Interviewer: The target is a helix-turn-helix type 11 domain-containing protein from Methanosarcinales: MNPTKSKILEALNEAAEPMSIGEIAKAIDVSWATAKTNILELSQDKLLNIKKFGKNWIIWVDASNETMETCSKYRR

The starting nanobody, numbered sequentially along the chain, is: QVQLVESGGGLVQTGDSLRLSCAASGRTDSLIAMGWFRQAPGKERELVAAIYLAVDAPYYADFAKGRFTISRDNAKNMLYLRMSSLKPEDTAVYYCAALERNSNVKRPEFYDYWGQGTQVTVSS

Backbone model:
Amino acid sequence: MNPTKSKILEALNEAAEPMSIGEIAKAIDVSWATAKTNILELSQDKLLNIKKFGKNWIIWVDASNETMETCSKYRR
Amino acid sequence: QVQLVESGGGLVQTGDSLRLSCAASGRTDSLIAMGWFRQAPGKERELVAAIYLAVDAPYYADFAKGRFTISRDNAKNMLYLRMSSLKPEDTAVYYCAALERNSNVKRPEFYDYWGQGTQVTVSS
């Protein structure tokens, strides 16, 4: 088991909203680069979702994108 | 199709340990995670622990940390929950569940397959 990947998944399951790479890195106390590498590997395994807004990435675990869809509806 | 059958529940005393088992059969290769939920009378079903199958990464509810261990045997398609230091408040029906969709493992409404449950009763 990769403890960094486990911590990323834990943070994302605890979060009320999608997280940036920087927020994840801070939450699990790793470098930005370490977080990014592990996030990409988890994405290849289809265990999380990424949306890119230019240089910024937003990461979440909801399979229906419900969290992102819910936020979009409430922004109206 | 995935079928889940729990076993190992029963009546135990405060402080005891108990291991629950869940046999999974059918098309298990599409599953993202498996987990254990519990439901006490008059309460909502709540996550105890889940495990992401591709990376073998567990997730525990706060009340389970330090007392419960989720594990699995891939060769046998078995999921386990070892519960230690049991308390009367752990009394509930425990359900094995499997998640086929990439979603938050805490949300029972997203789990696609469920067992019938096994009763765990912890006496004082």

Designer: Every structure and change in binding here is computed, not measured.

Interviewer: The first step is N104G+R107Y, in the binder's CDR3. Asn104 hydrogen-bonds to the backbone of target Asn13, and Arg107 forms a salt bridge with target Glu66. How is the predicted favourability of binding affected?

Designer: It goes down, and the model cannot place the variant reliably. Losing the polar side chain, the charge or both may be responsible. The starting design remains the reference, our best so far.

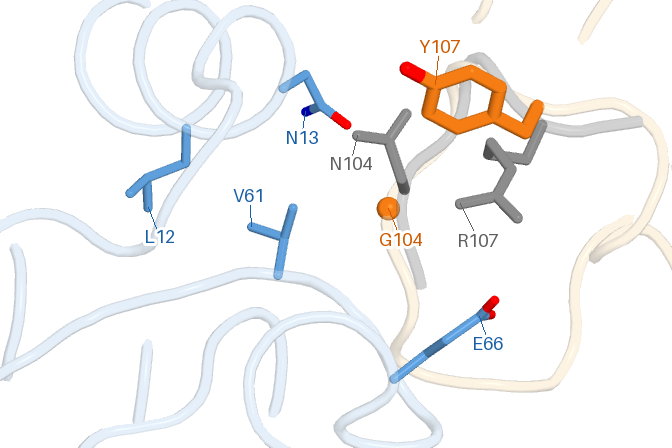
N104G+R107Y overlaid on the earlier pose near target Asn13 and Glu66, with old side chains gray, new ones orange and target residues blue. Only one of the repeated predictions is pictured each time, with dashes for its possible hydrogen bonds; the text goes by what most predictions agree on, which may be fewer bonds.

Interviewer: Take Y59H+V105Y+K106L. In CDR2, Tyr59 lies against target Glu10, Asn13 and Glu14, hydrogen-bonding to Glu14. Val105's backbone bonds to target Asn13, and Lys106 grazes Asn13 and Glu14. Is the prediction better, worse or the same?

Designer: Worse, with no dependable pose. Histidine may fall short of the target's Glu14, but the three substitutions cannot be separated here.

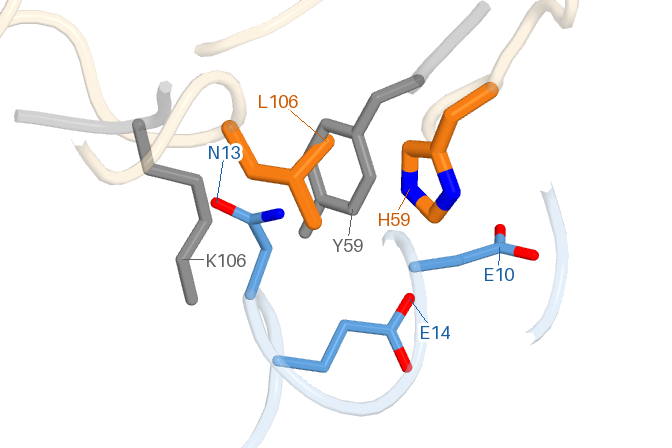
Y59H and K106L beside target Glu10, Asn13 and Glu14.

Interviewer: In A54S+S103N+F110Y, the old residues only brush the target: Ala54 at Leu47, Ser103 at Val61 and Asp62, Phe110 at Asp62 and Ser64. Would predicted binding remain the same?

Designer: No, it increases greatly, making this the reference. Asn103 hydrogen-bonds to the backbone of target Lys46 and rests on Leu47 and Val61. Tyr110's hydroxyl bonds to target Asp62, which Asn104 now touches too, while Ser54 stays peripheral. The added polar contacts probably help, though no single substitution can take the credit.

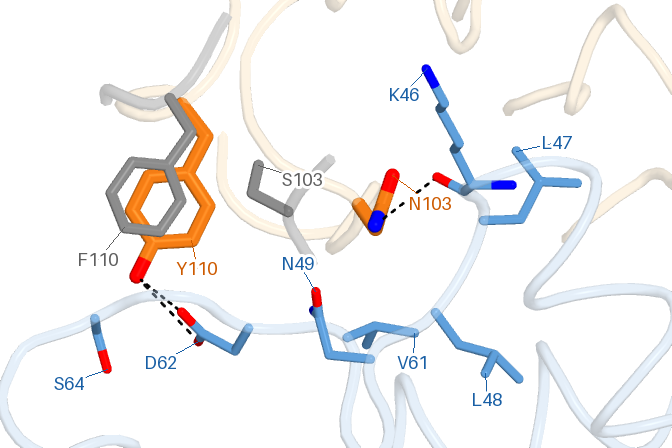
S103N and F110Y among target Lys46, Leu47, Val61 and Asp62.

Interviewer: Tyr52, in CDR2, covers target Leu9 and Leu47 and hydrogen-bonds to Asn13. Does Y52I improve the binder?

Designer: It appears not; predicted binding worsens sharply and the placement becomes uncertain. Isoleucine is hydrophobic, but presumably cannot replace a long ring that also carries a hydroxyl.

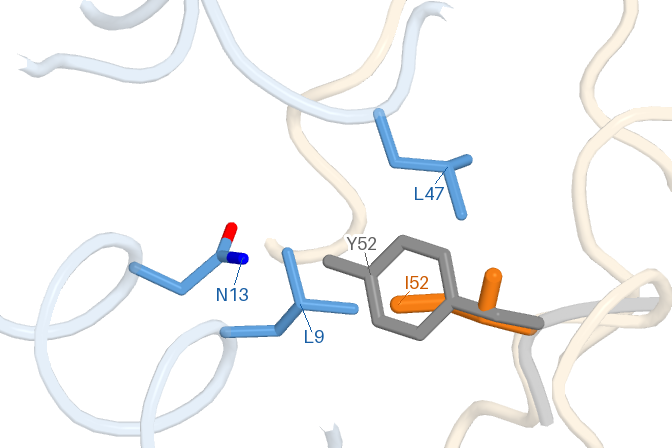
Y52I beside target Leu9, Asn13 and Leu47.

Interviewer: Y52L+S54T alters that tyrosine and Ser54, which skims target Asp45 and Leu47. Should I expect binding to stay intact or change?

Designer: Expect a large change for the worse, without a convincing pose. Leucine probably shares isoleucine's shortcomings, and threonine's effect is unknown.

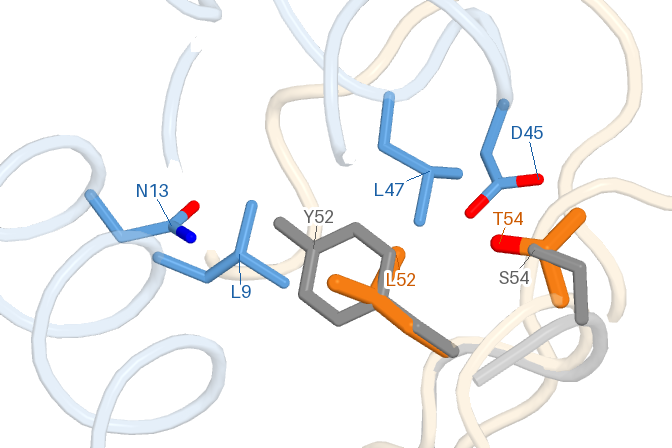
Y52L+S54T overlaid on the earlier pose near target Leu9, Asn13, Asp45 and Leu47.

Interviewer: Ile32, in CDR1, lightly touches target Leu47, while Asn103 meets target Lys46, Leu47 and Val61. With I32E+N103R, would modelled binding get stronger?

Designer: No, it weakens greatly, and no reliable pose emerges. Both substitutions bring charge near the target's hydrophobic Leu47, which could be costly.

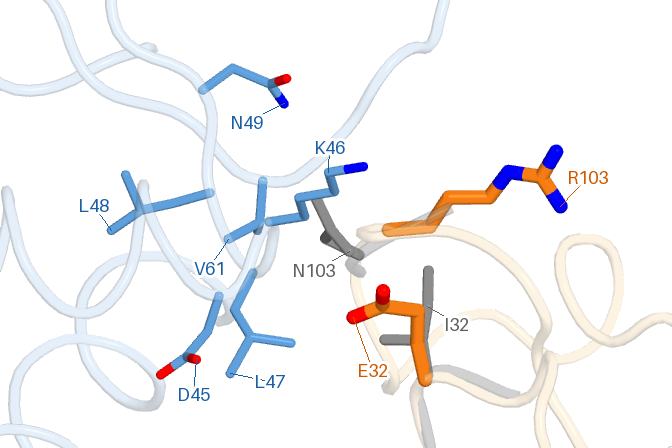
I32E+N103R overlaid on the earlier pose near target Lys46, Leu47 and Val61.

Interviewer: Y52S puts a small polar residue where tyrosine spans target Leu9, Leu47 and Asn13. What happens to the computed favourability?

Designer: It drops steeply, leaving the pose unresolved. Serine keeps a hydroxyl but probably lacks the reach to use it, and offers the leucines little surface.

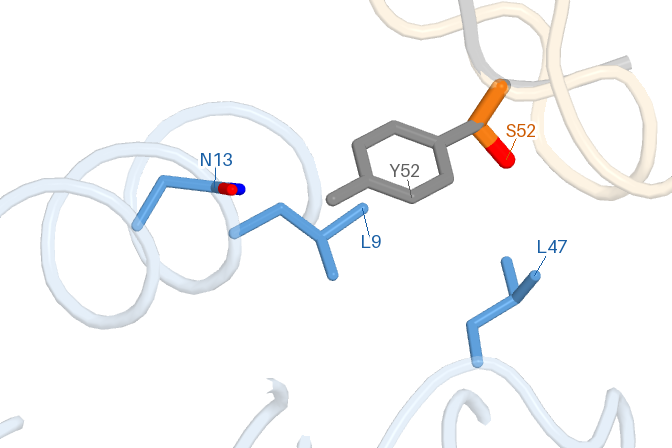
Y52S overlaid on the earlier pose near target Leu9, Asn13 and Leu47.

Interviewer: CDR3's Asn102 now only grazes target Val61, Asp62 and Ala63. Is N102T predicted to be better, worse or the same?

Designer: Better, and it becomes the reference. Thr102 sits against target Asp62, and Asn103 gains hydrogen bonds there, although Tyr110 loses its hold on Asp62 and Lys106 its packing on target Asn13. The branched threonine may settle the loop into a more favourable shape.

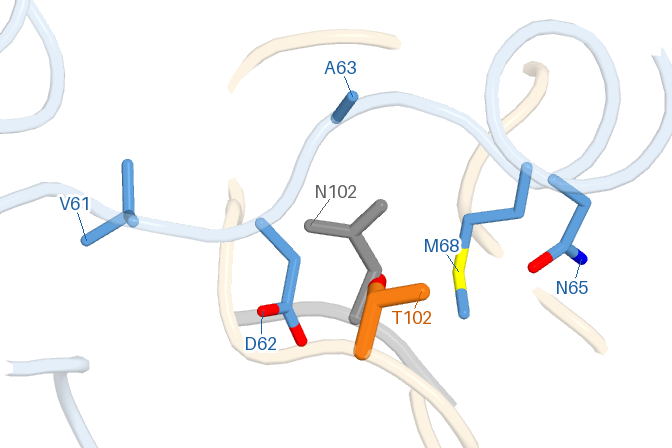
N102T beside target Val61, Asp62 and Ala63.

Interviewer: Y52T+S54H+V55L changes Tyr52 and Ser54 along with Val55, all three near target Leu47, on which the valine rests. Would predicted binding remain the same?

Designer: No, it decreases greatly, with no trustworthy pose. Losing the tyrosine could be enough, so we learn little about the other two.

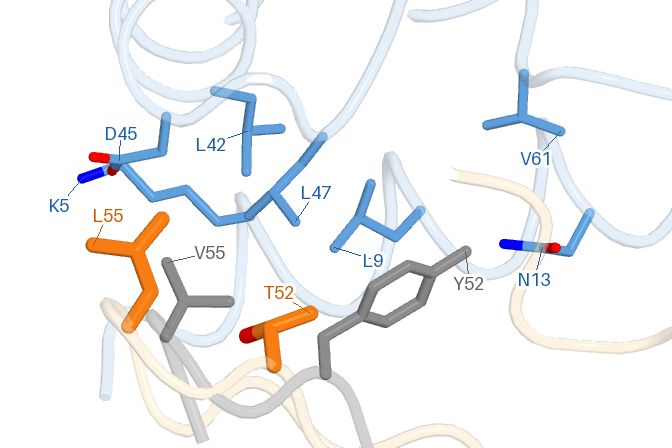
Y52T and V55L near target Leu9, Asn13 and Leu47.

Interviewer: Ile32 still has just a slight contact with target Leu47. Is the binder improved by I32L?

Designer: It appears not; the prediction is much worse and the pose uncertain. So slight a contact does not explain that.

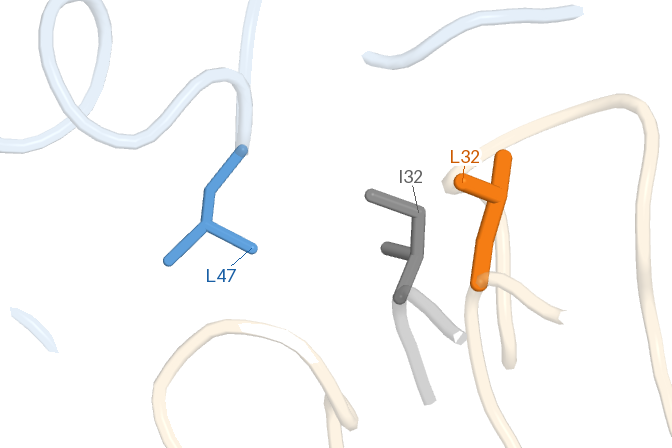
I32L beside target Leu47.

Interviewer: Val105 hydrogen-bonds to target Asn13 through its backbone. Should I expect V105Y alone to leave binding intact?

Designer: Expect it to change, much for the worse, and the model finds no firm placement. Tyrosine has the same backbone, so I suspect its bulky ring is hard to accommodate.

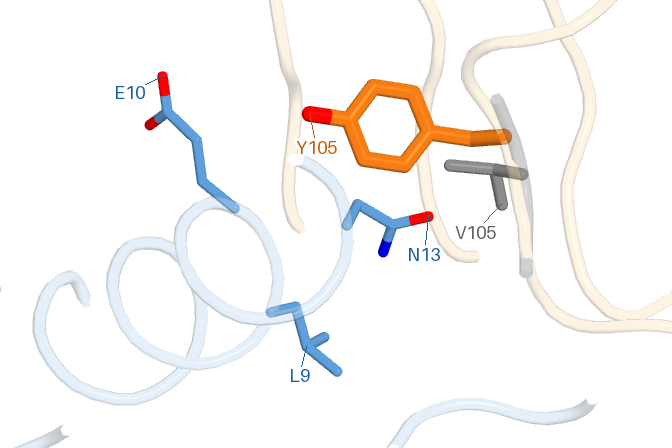
V105Y beside target Leu9, Glu10 and Asn13.

Interviewer: Ala57, in CDR2, rests on target Ser6. Asn104 now touches target Val61 and bonds to Asp62's backbone. Would A57S+N104S strengthen predicted binding?

Designer: Yes, and this is the new reference. Ser57 adds a hydrogen bond to target Ser6. Ser104 bonds to target Asn13, pairs backbones with Val61 and touches Asp62. Thr102 shifts from target Asp62 to Lys46, taking over Asn103's backbone bond as Asn103 leaves Leu47, and Ile32 also reaches Lys46. Small hydroxyl side chains seem to suit these polar sites, though their contributions are not separated.

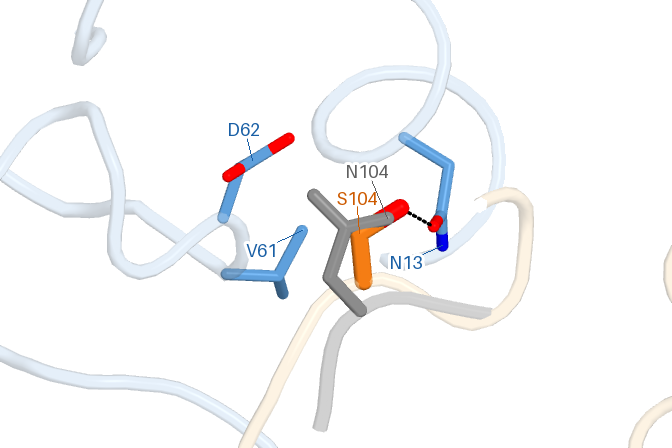
N104S among target Asn13, Val61 and Asp62.

Interviewer: Y52F+S104K replaces both side chains that hydrogen-bond to target Asn13. How does computed favourability respond?

Designer: It falls sharply, with no credible pose. Phenylalanine keeps the ring without the hydroxyl, and lysine may be too long for the serine's site. Either could be the cause.

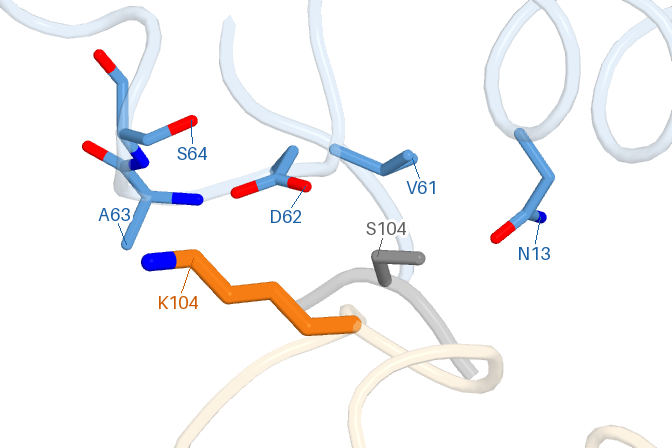
S104K overlaid on the earlier pose near target Asn13, Val61 and Asp62.

Interviewer: S57G removes the side chain bonded to target Ser6. Is the prediction better, worse or the same?

Designer: Worse. Gly57 hardly reaches target Ser6, and Ile32 loses contact with target Lys46. The missing hydrogen bond and packing probably matter, and glycine may loosen the loop.

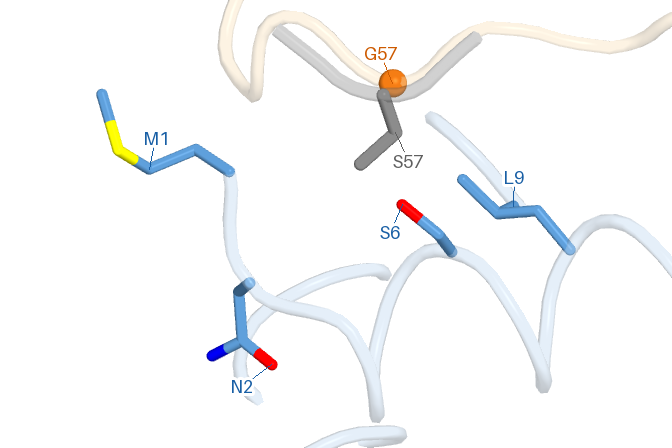
S57G near target Met1, Ser6 and Leu9.

Interviewer: Ser54 only skims target Asp45 and Leu47. With S54G as the sole difference, would modelled binding remain the same?

Designer: No, it decreases. Gly54 keeps no consistent target contact. So little is lost that extra flexibility in CDR2 may be the better explanation.

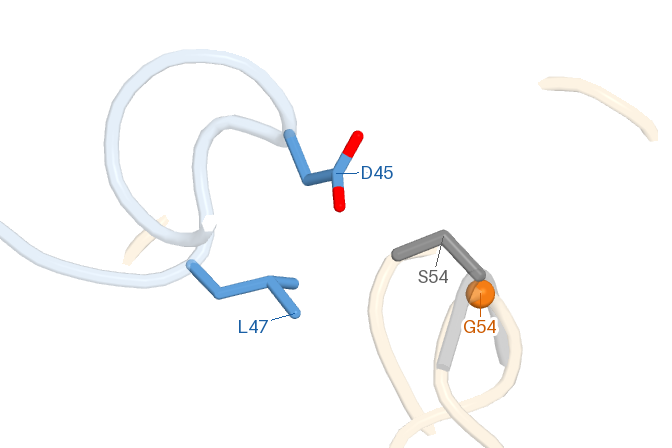
S54G near target Asp45 and Leu47.

Interviewer: Thr102 bonds to the backbone of target Lys46 and lies against Lys46, Leu47 and Leu48. Ser104 links target Asn13, Val61 and Asp62. Does T102I+S104N improve the binder?

Designer: It appears not; predicted binding worsens greatly. Ile102 extends its packing to target Asn49 and Val61 but loses the hydrogen bond. Asn104 bonds to target Asn13's backbone and no longer pairs with Val61. Ile32 leaves target Lys46, while Lys106 trades packing for a bond to target Asn13's backbone and a salt bridge with Glu14. The gains apparently cannot replace the lost backbone links.

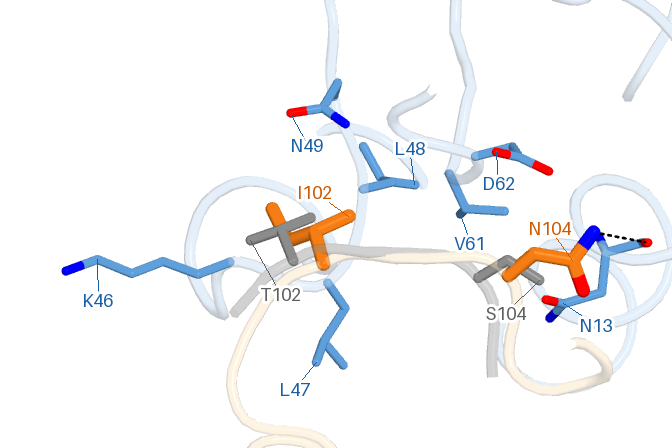
T102I+S104N among target Asn13, Lys46, Leu47 and Val61.

Interviewer: Ile32 now rests on target Lys46 and Leu47, and Val105 keeps its backbone bond to target Asn13. Should I expect I32L+V105L to change binding?

Designer: Expect it to stay about the same, so the reference stands. Leu32 touches only target Leu47, while Leu105 keeps the bond and adds packing on target Asn13. The effects might cancel, or this reference may tolerate Leu32 better than the earlier one.

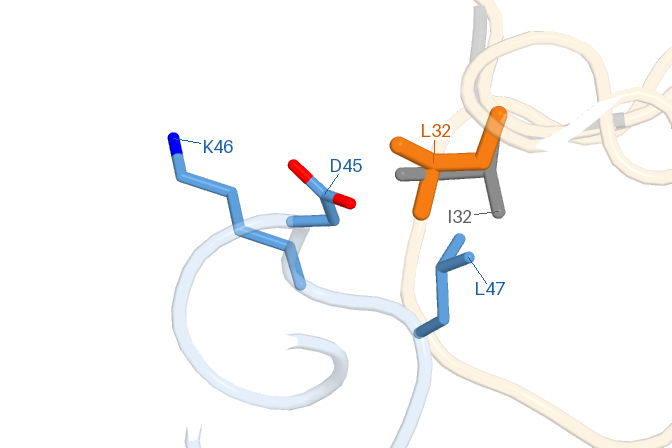
I32L near target Asp45, Lys46 and Leu47.

Interviewer: Which design is best overall?

Designer: The one carrying A54S+A57S+N102T+S103N+N104S+F110Y, predicted to bind far better than the start, with a confidently modelled interface: QVQLVESGGGLVQTGDSLRLSCAASGRTDSLIAMGWFRQAPGKERELVAAIYLSVDSPYYADFAKGRFTISRDNAKNMLYLRMSSLKPEDTAVYYCAALERTNSVKRPEYYDYWGQGTQVTVSS

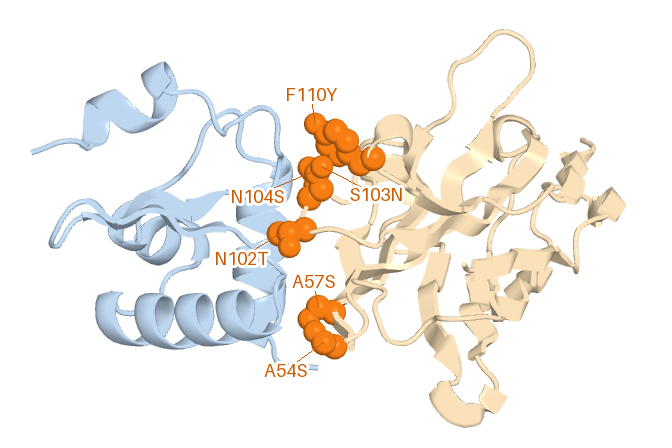
The final complex, with the target pale blue, the binder pale orange and side chains that differ from the start as orange spheres.

Interviewer: What does this target want from a binder?

Designer: The predictions favor hydrophobic cover for its Leu9 and Leu47, surrounded by well-placed hydrogen bonds. Binder Tyr52 supplies both, and every variant replacing it fares far worse. Val55 and Ile32 add cover on target Leu47.

Small hydroxyl side chains are favored at binder positions 57, 102 and 104, meeting target Ser6, the Lys46 backbone and Asn13, respectively. In the final model, Asn103 bonds to target Ala63's backbone, and Arg107 and Tyr110 engage target Asp62. Tyr59 and framework Lys65 hold the target's Glu14 and Glu10, though none of these is tested alone.

The predictions disfavor glycine at binder positions 54 and 57 and tyrosine at 105. Less certainly, they argue against adding charge beside target Leu47 or trading hydrogen bonds to the target's backbone for more packing.